# Fitting a minibinder to a phytoplasma DUF2963 protein

How can a small protein cover an oily surface without stranding the charges that lie within it? This site on a DUF2963 domain-containing protein from Candidatus Phytoplasma solani mixes aromatic rings and methionines with acidic side chains, spread over strands and loops. Burying a ring is generally favorable, whereas burying an unpaired charge is costly. All structures and binding outcomes here come from computation, and none has been measured.

Target sequence: MIEKEIFYLNKEKNKIDYIKEYDKETQKLFKIFYYCFDGKTIMFINEYDEETQMLIKETNYYFMKEKIHYISKYEYNKKLCINVKIKDIFFLLDGKTINYIKEYDKEEQRLIRYIKYYTNGQIECIQEYLTPETTCFPNTEPQILIKETFYRDDGKTIHLIKEYDKGDRGKDTLIKIIDEKVCCQCLLKYS

Starting binder, 65 residues: MRVTLTYKHEGRRVVETLEDEEQLPDEQVLSLLKRIQAQGVKMEDVDEESRRLIEEALRKYEAAQ

This is the structural model for those sequences.
């Protein structure tokens, strides 16, 4: 059973700002629909865990297009007492085909994996990042790429793996290639 | 395209970035504005450069109506 509460942008009440949805039985908020400035088109939707009342999912739409742009997923970090983003799923303009996925470390709140897809839905590339360990300082270090795995257009056959030197920030140092048949210009640097 | 807005929320400096090749910069600014408003953040707490970006994006949006 769902109970709705509608909030408006204007006094005439013909432009919706947002709609809150509550579980009628528990009276707890579980979803909010936020509308664009036209008061008619949904811009994003927040979903909450009824027990903790913490944000767990956000669905964002391409501006004024009623097509999903990205979905963000959150988890509660008990140590920090905050919700942290753990995953973003980005879509192409059709709102159906996944473009890429970002995954984040729960403890450090930093990007740890980026997965790019071909338009046919197969995996194109996986990038993996190092999460620096800093126990005494704020986490201010940049994201450091340590590995890239490239797939052929069938999304199953690995085409190339690049591994990078840890701690070489802002600079790509190729240290390993698996398939010699697919030589790229970076081999010329290390031979 | 990458858009970054900076604002103060609950006494903390927040830097919010949206990066996607499929959406225009002004559209990204307006999307972030709605998210900022949903948090209850006032324009006085938004960084001057970010306010300028928001105002320009709103101006273009209203002109296209």
């Amino acid at each position: 059973m769902i109970e709705k509460e509608i909030f408006y942008l204007n006094k005439e009440k013909n432009k919706i700002d947002y709609i809150k949805e509550y579980d009628k039985e528990t009276q707890k908020l579980f979803k909010i629909f936020y509308y664009c400035f036209d008061g008619k088109t949904i811009m994003f939707i927040n979903e909450y865990d009824e027990e903790t009342q913490m944000l767990i999912k956000e669905t964002n739409y391409y501006f004024m297009k009623e097509k999903i742009h990205y979905i963000s997923k959150y988890e509660y970090n008990k140590k920090l007492c905050i919700n942290v983003k753990i995953k973003d799923i980005f879509f192409l303009l059709d709102g159906k085909t996944i473009n890429y996925i970002k995954e984040y470390d729960k403890e450090e709140q930093r990007l740890i994996r980026y997965i790019k897809y071909y338009t046919n839905g197969q995996i194109e590339c996986i990038q993996e990042y190092l999460t620096p360990e800093t126990t005494c300082f704020p986490n201010t270090e940049p994201q450091i790429l340590i590995k890239e795995t490239f797939y052929r257009d069938d999304g199953k056959t690995i085409h190339l793996i690049k591994e990078y030197d840890k701690g070489d920030r802002g600079k790509d140092t190729l240290i390993k290639i698996i398939d010699e048949k697919v030589c790229c210009q970076c081999l010329l640097k290390y031979s | 395209m990458r858009v970054t807005l900076t604002y103060k929320h609950e006494g903390r400096r927040v830097v919010e970035t949206l990066e996607d090749e499929e959406q225009l910069p002004d559209e990204q600014v307006l999307s972030l504005l709605k998210r900022i408003q949903a948090q209850g953040v006032k324009m006085e707490d938004v960084d001057e450069e970010s306010r300028r970006l928001i105002e320009e994006a709103l101006r273009k949006y209203e002109a296209a109506q």

In the starting model, the binder's first helix lies across target F37, M43, F44 and F63, with binder K34 and R35 forming salt bridges to target D17 and E58. The second helix, a strand and a loop add further contacts. Substitutions always refer to the binder, and each candidate is built from the running best and compared with it.

## The aromatic patch and its rim

What does L18I/L30F, in the second strand and first helix, do to the starting design?

Result: It is predicted to bind worse, so the start remains the running best. Originally, binder L18 rests on target H69, and binder L30 on target F37 and F63. The candidate cannot be placed reliably, leaving no new contacts to examine. A ring at 30 may crowd the target's rings, but the altered branching at 18 could also be responsible.

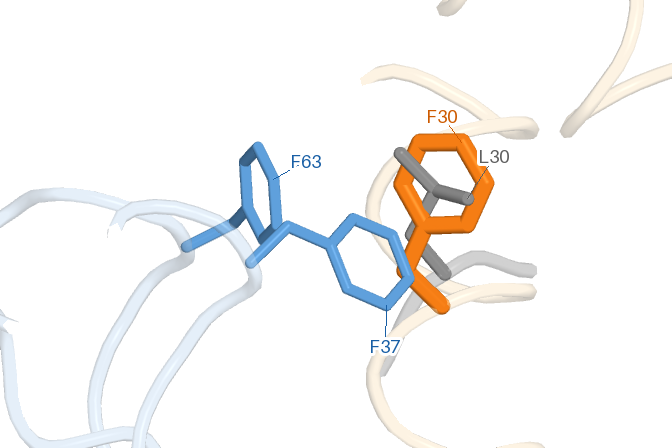
L30F beside target F37 and F63, with the old side chain in gray, the new one in orange and target residues in blue. Dashes in these pictures mark polar contacts in a single prediction; a bond that most other predictions lack is treated as absent in the text.

What happens when Y61F removes a hydroxyl from the second helix?

Result: The model finds this candidate more likely to bind, and it becomes the running best. The tyrosine packs against target F37 and F63, and the phenylalanine keeps these while adding C36, D38 and M64. Without a hydroxyl to satisfy, the ring plausibly settles more closely into these loops.

Elsewhere, binder Q37 and L58 gain contact with target F37, and binder K34 with target Y34. Binder E22 and Q23 leave target Y62, and Q23 loses its hydrogen bond to the backbone of target F63.

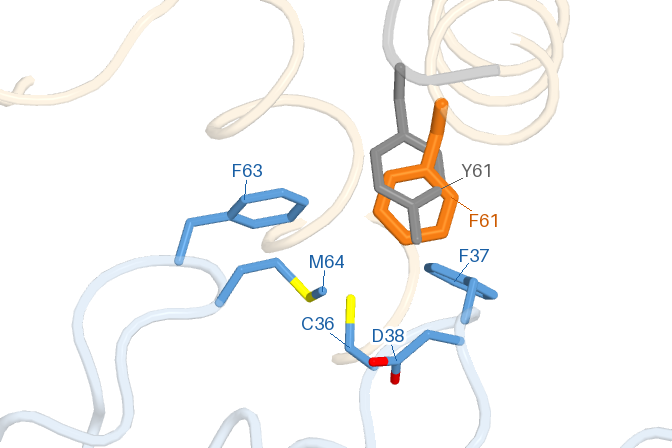
Y61F with target C36, F37, D38, F63 and M64.

How does Q23M/K60R, in a loop and the second helix, compare?

Result: Predicted binding is better, and both substitutions are carried forward. Binder Q23 only grazes target F63 and H69, and methionine likewise just brushes F63. Neither lysine nor arginine at 60 makes a lasting contact. A nonpolar residue might suit the rim once glutamine's hydrogen bond is gone, but the contacts do not explain the gain or assign it to either change.

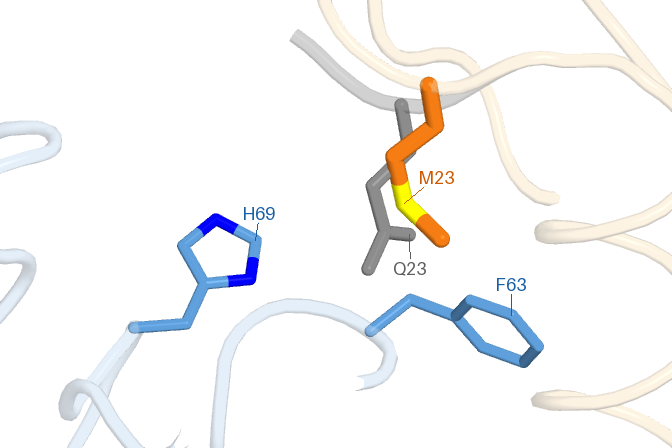
Q23M near target F63 and H69.

## The two helices and the strands

What follows from putting an amide on each helix with A38Q/F61N?

Result: The pair is predicted to bind far worse and is dropped. In the running best, binder A38 sits against target Y34 and F44, while binder F61 nestles among the loops around target F37 and F63. No dependable pose emerges for the candidate. Glutamine may be too large for alanine's space, and asparagine replaces a broad ring with a small polar group; either could account for the loss.

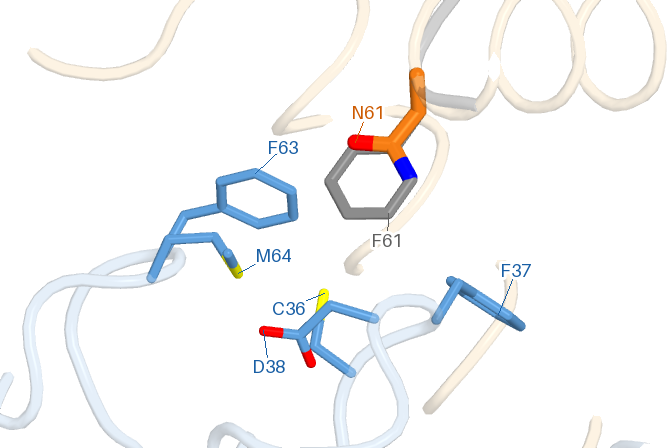
F61N, laid onto the running best's pose, with target C36, F37, D38, F63 and M64.

Does L18F, an aromatic substitution in the second strand, change the prediction?

Result: It is predicted to bind about as well, and the running best is unchanged. By this stage binder L18 has no stable contact with the target, and phenylalanine makes none either. The extra nonpolar surface apparently has nothing to cover.

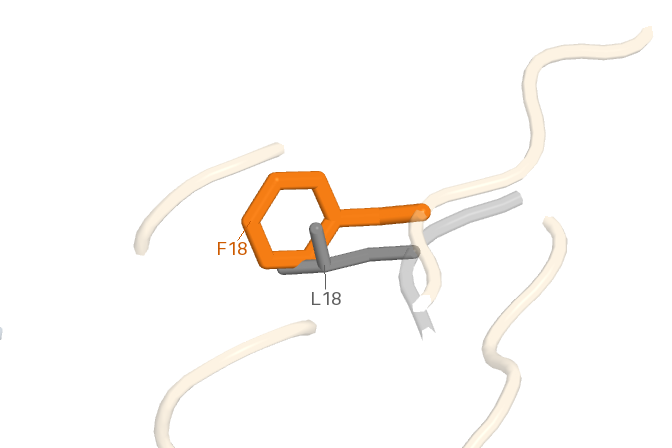
L18F, with no target residue close enough to be drawn.

How does the second helix respond to L58I, which swaps one isomer for another?

Result: By the model, the candidate is far less likely to bind, so leucine stays. Binder L58 packs against target F37, whereas the isoleucine variant yields no trustworthy complex. Isoleucine branches nearer the backbone, which may spoil the fit against the ring or the packing between the binder's helices. With only one substitution involved, this is direct evidence that the prediction depends on shape as well as hydrophobicity.

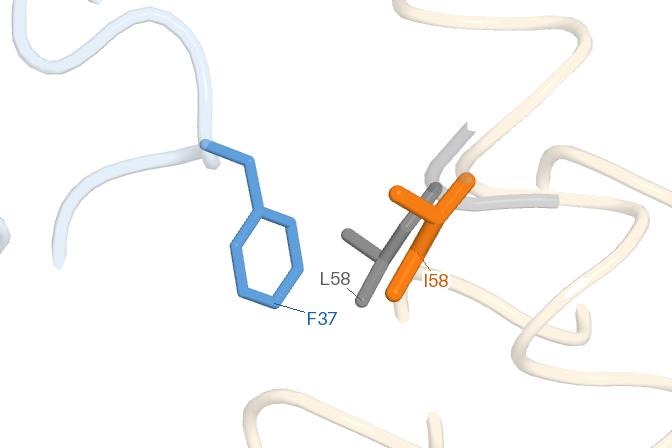
L58I beside target F37.

What is the effect of L33A/F61M, one substitution in each helix?

Result: Binding is predicted to be far worse, and neither is kept. Binder L33 and F61 both touch target F37 beforehand, and afterwards the binder's placement is uncertain. Alanine shortens one side chain, while methionine trades a flat, rigid ring for a flexible chain. Together they probably strip away too much of the surface around F37, though their separate shares are unknown.

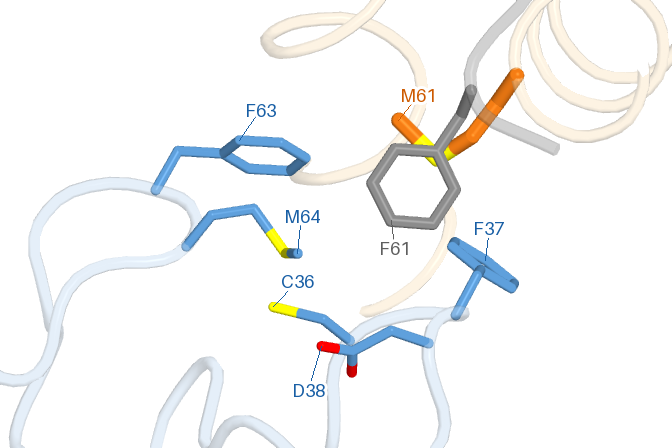
F61M with target C36, F37, D38, F63 and M64.

What about K8R/E48P, in the first strand and second helix?

Result: The model sees essentially no change in the likelihood of binding, and the running best stands. Neither position holds a contact with the target before or after. Arginine preserves the positive charge, and proline may be tolerated because position 48 lies near the start of its helix, where its missing backbone NH matters less.

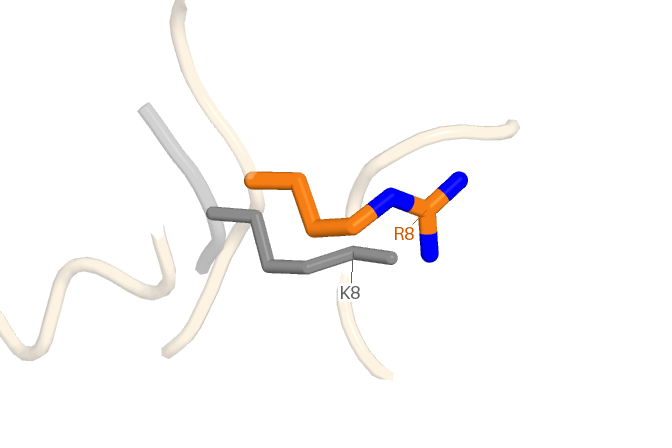
K8R, with no target residue within drawing range.

## The face of the first helix and positions around it

How does the first helix take E27D/Q37Y?

Result: This candidate is predicted to bind far worse and is set aside. In the running best, binder E27 lies against target F63, and binder Q37 against target F37. The model gives no credible arrangement for the variant. Aspartate has less carbon chain to offer a ring and favors helices less, while tyrosine adds bulk beside an already surrounded F37. The pair cannot tell us which matters.

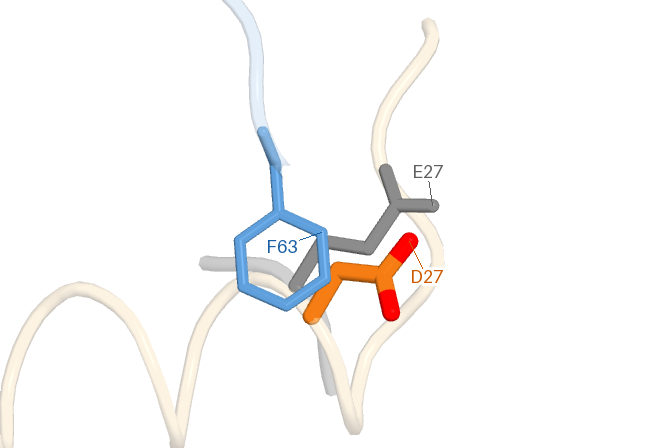
E27D beside target F63.

What comes of S31L/F61Y, which enlarges a first-helix residue and restores the hydroxyl in the second helix?

Result: The model rates it less likely to bind, so it is not adopted. Binder S31 scarcely reaches target M43 and F63, whereas leucine packs against M43 and F44. Tyrosine at 61 keeps target F37 and F63 and hydrogen-bonds to the backbone of D38, but gives up the packing on C36, D38 and M64. Binder Q37 also loses target F37.

The earlier Y61F comparison makes tyrosine the likelier cause. A new hydrogen bond need not repay lost packing.

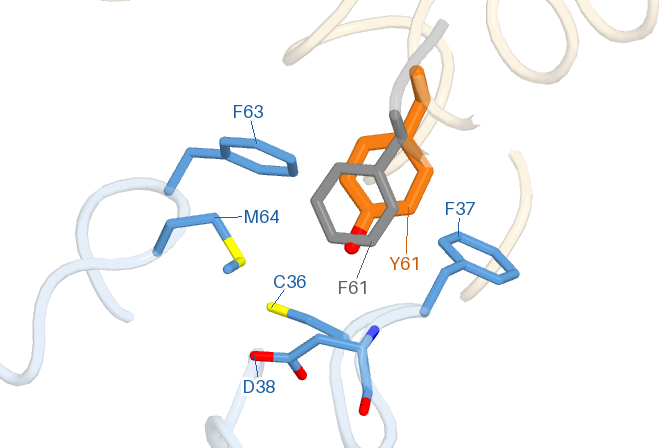
F61Y with target C36, F37, D38, F63 and M64.

What does E48P do alone, early in the second helix?

Result: Predicted binding stays about the same, and the substitution is not retained. Neither glutamate nor proline engages the target. This agrees with K8R/E48P and suggests that its neutral outcome did not conceal two opposing effects.

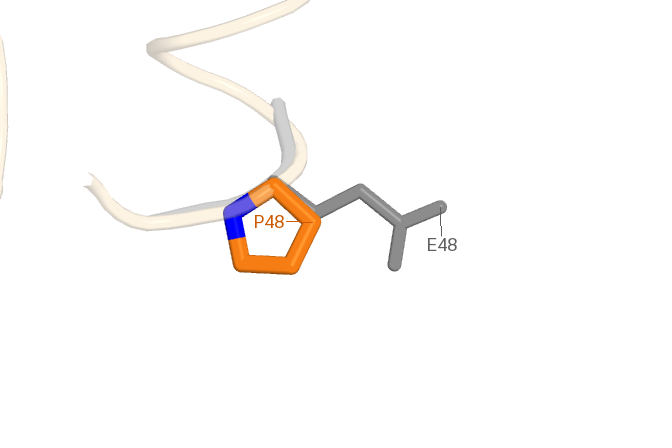
E48P, with no target residue near enough to show.

How do L18F/S31L, in the second strand and first helix, fare together?

Result: The combination is predicted to bind better and becomes the running best. Leucine at 31 again replaces serine's glancing contact with packing on target M43 and F44. Binder F18 just touches target Y70, and binder Q37 again leaves target F37.

Since L18F alone makes little difference on the same background, the gain points to S31L, which plausibly covers a nonpolar patch that serine is too small to fill. It may still need F18, as S31L is never tested alone.

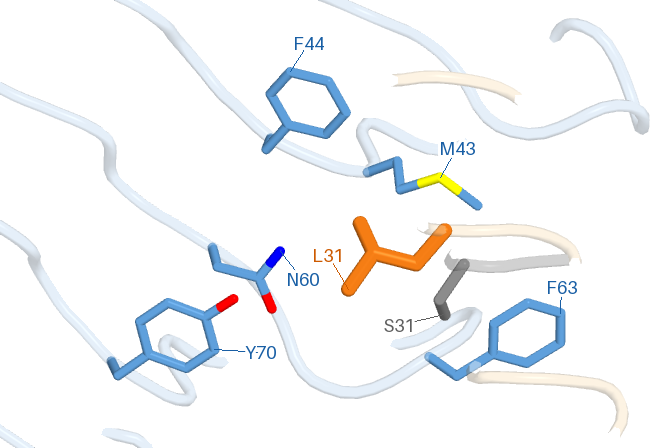
S31L with target M43, F44, N60, F63 and Y70.

What happens when Q28I/E49A replaces a polar residue in each helix?

Result: By the model, binding becomes more likely, and both substitutions join the running best. Neither position has a persistent target contact, old or new, although binder F18 now packs against target Y70. An indirect effect on the binder's helices or placement is possible, but the contacts leave the cause unresolved.

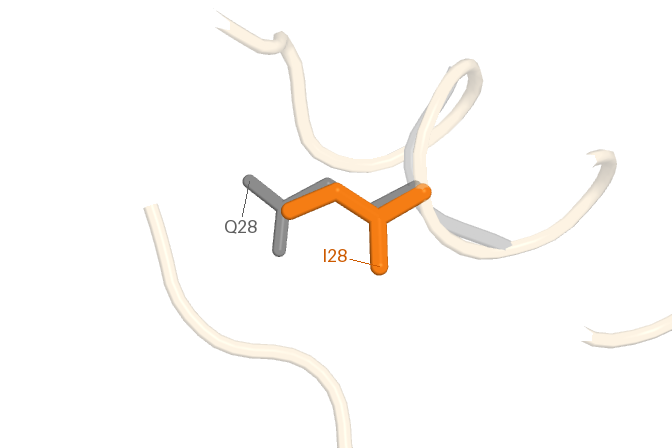
Q28I, with no target residue close enough to appear.

How does L33F, a ring in the first helix, compare with leucine?

Result: The two are about equally likely to bind, by the model, and leucine is retained. Each packs against target F37. The position seems to have room for either large nonpolar side chain, with no evident reward for aromaticity.

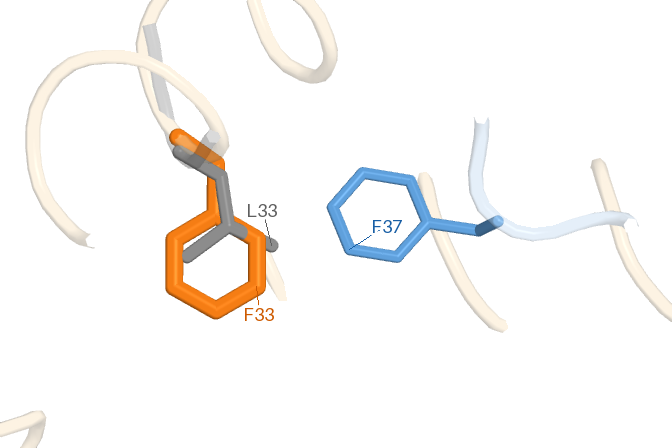
L33F beside target F37.

What does E27V/L30F do on neighboring turns of the first helix?

Result: It is predicted to bind far worse, leaving the running best as it is. Valine at 27 still touches target F63, and phenylalanine at 30 adds target M43 to leucine's F37 and F63. Elsewhere, however, binder M23 loses target H69, binder L31 loses target M43, and binder K34 loses target Y34.

The larger ring may displace its neighbors, which would fit the poor prediction for L18I/L30F. Yet L30F is never isolated, and valine, a weak helix former, could contribute.

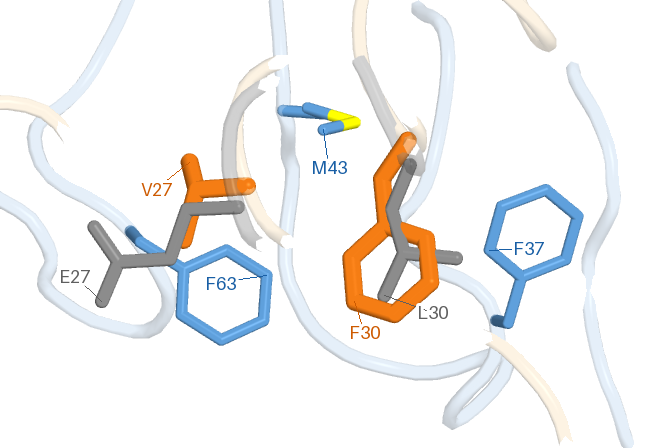
L30F and E27V with target F37, M43 and F63.

## The complete interface

The best design overall carries L18F/Q23M/Q28I/S31L/E49A/K60R/Y61F. It is predicted to bind far better than the start, and the model is confident in its interface.

Final sequence: MRVTLTYKHEGRRVVETFEDEEMLPDEIVLLLLKRIQAQGVKMEDVDEASRRLIEEALRRFEAAQ

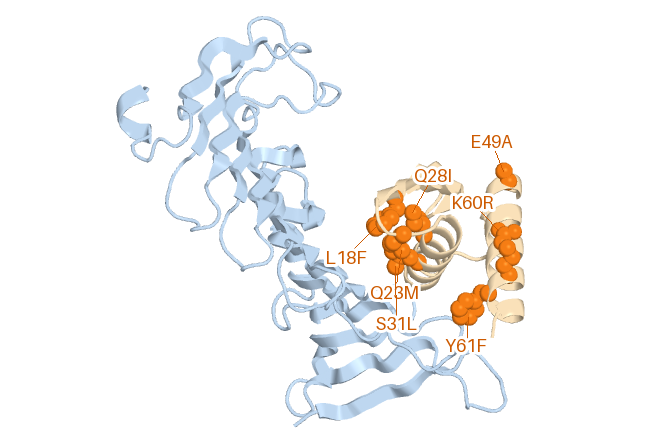
The final complex, with the target in pale blue, the binder in pale orange and side chains that differ from the start as orange spheres.

The predictions favor close nonpolar packing around target F37 and F63, supplied by binder L30, L33, L58 and F61, with E27 lying against F63. The clearest preferences are phenylalanine over tyrosine at 61 and leucine over isoleucine at 58, while 33 accepts leucine or phenylalanine. Leucine at 31 appears to suit target M43 and F44. At the rim, binder F18 meets target Y70 and binder M23 meets target H69, though their individual value is unproven.

Binder K34 and R35 answer the target's charges, pairing with D17 and E58 while packing on F44. They also hydrogen-bond to the target's Y35 backbone and Y70, respectively. Neither is varied, so the case for long, basic side chains here rests on modelled contacts alone.

The predictions argue against isoleucine at 58 and a hydroxyl on the ring at 61. More tentatively, because these substitutions come in pairs, they disfavor replacing that ring, shrinking L33, shortening E27, or adding bulk at binder positions 30, 37 and 38.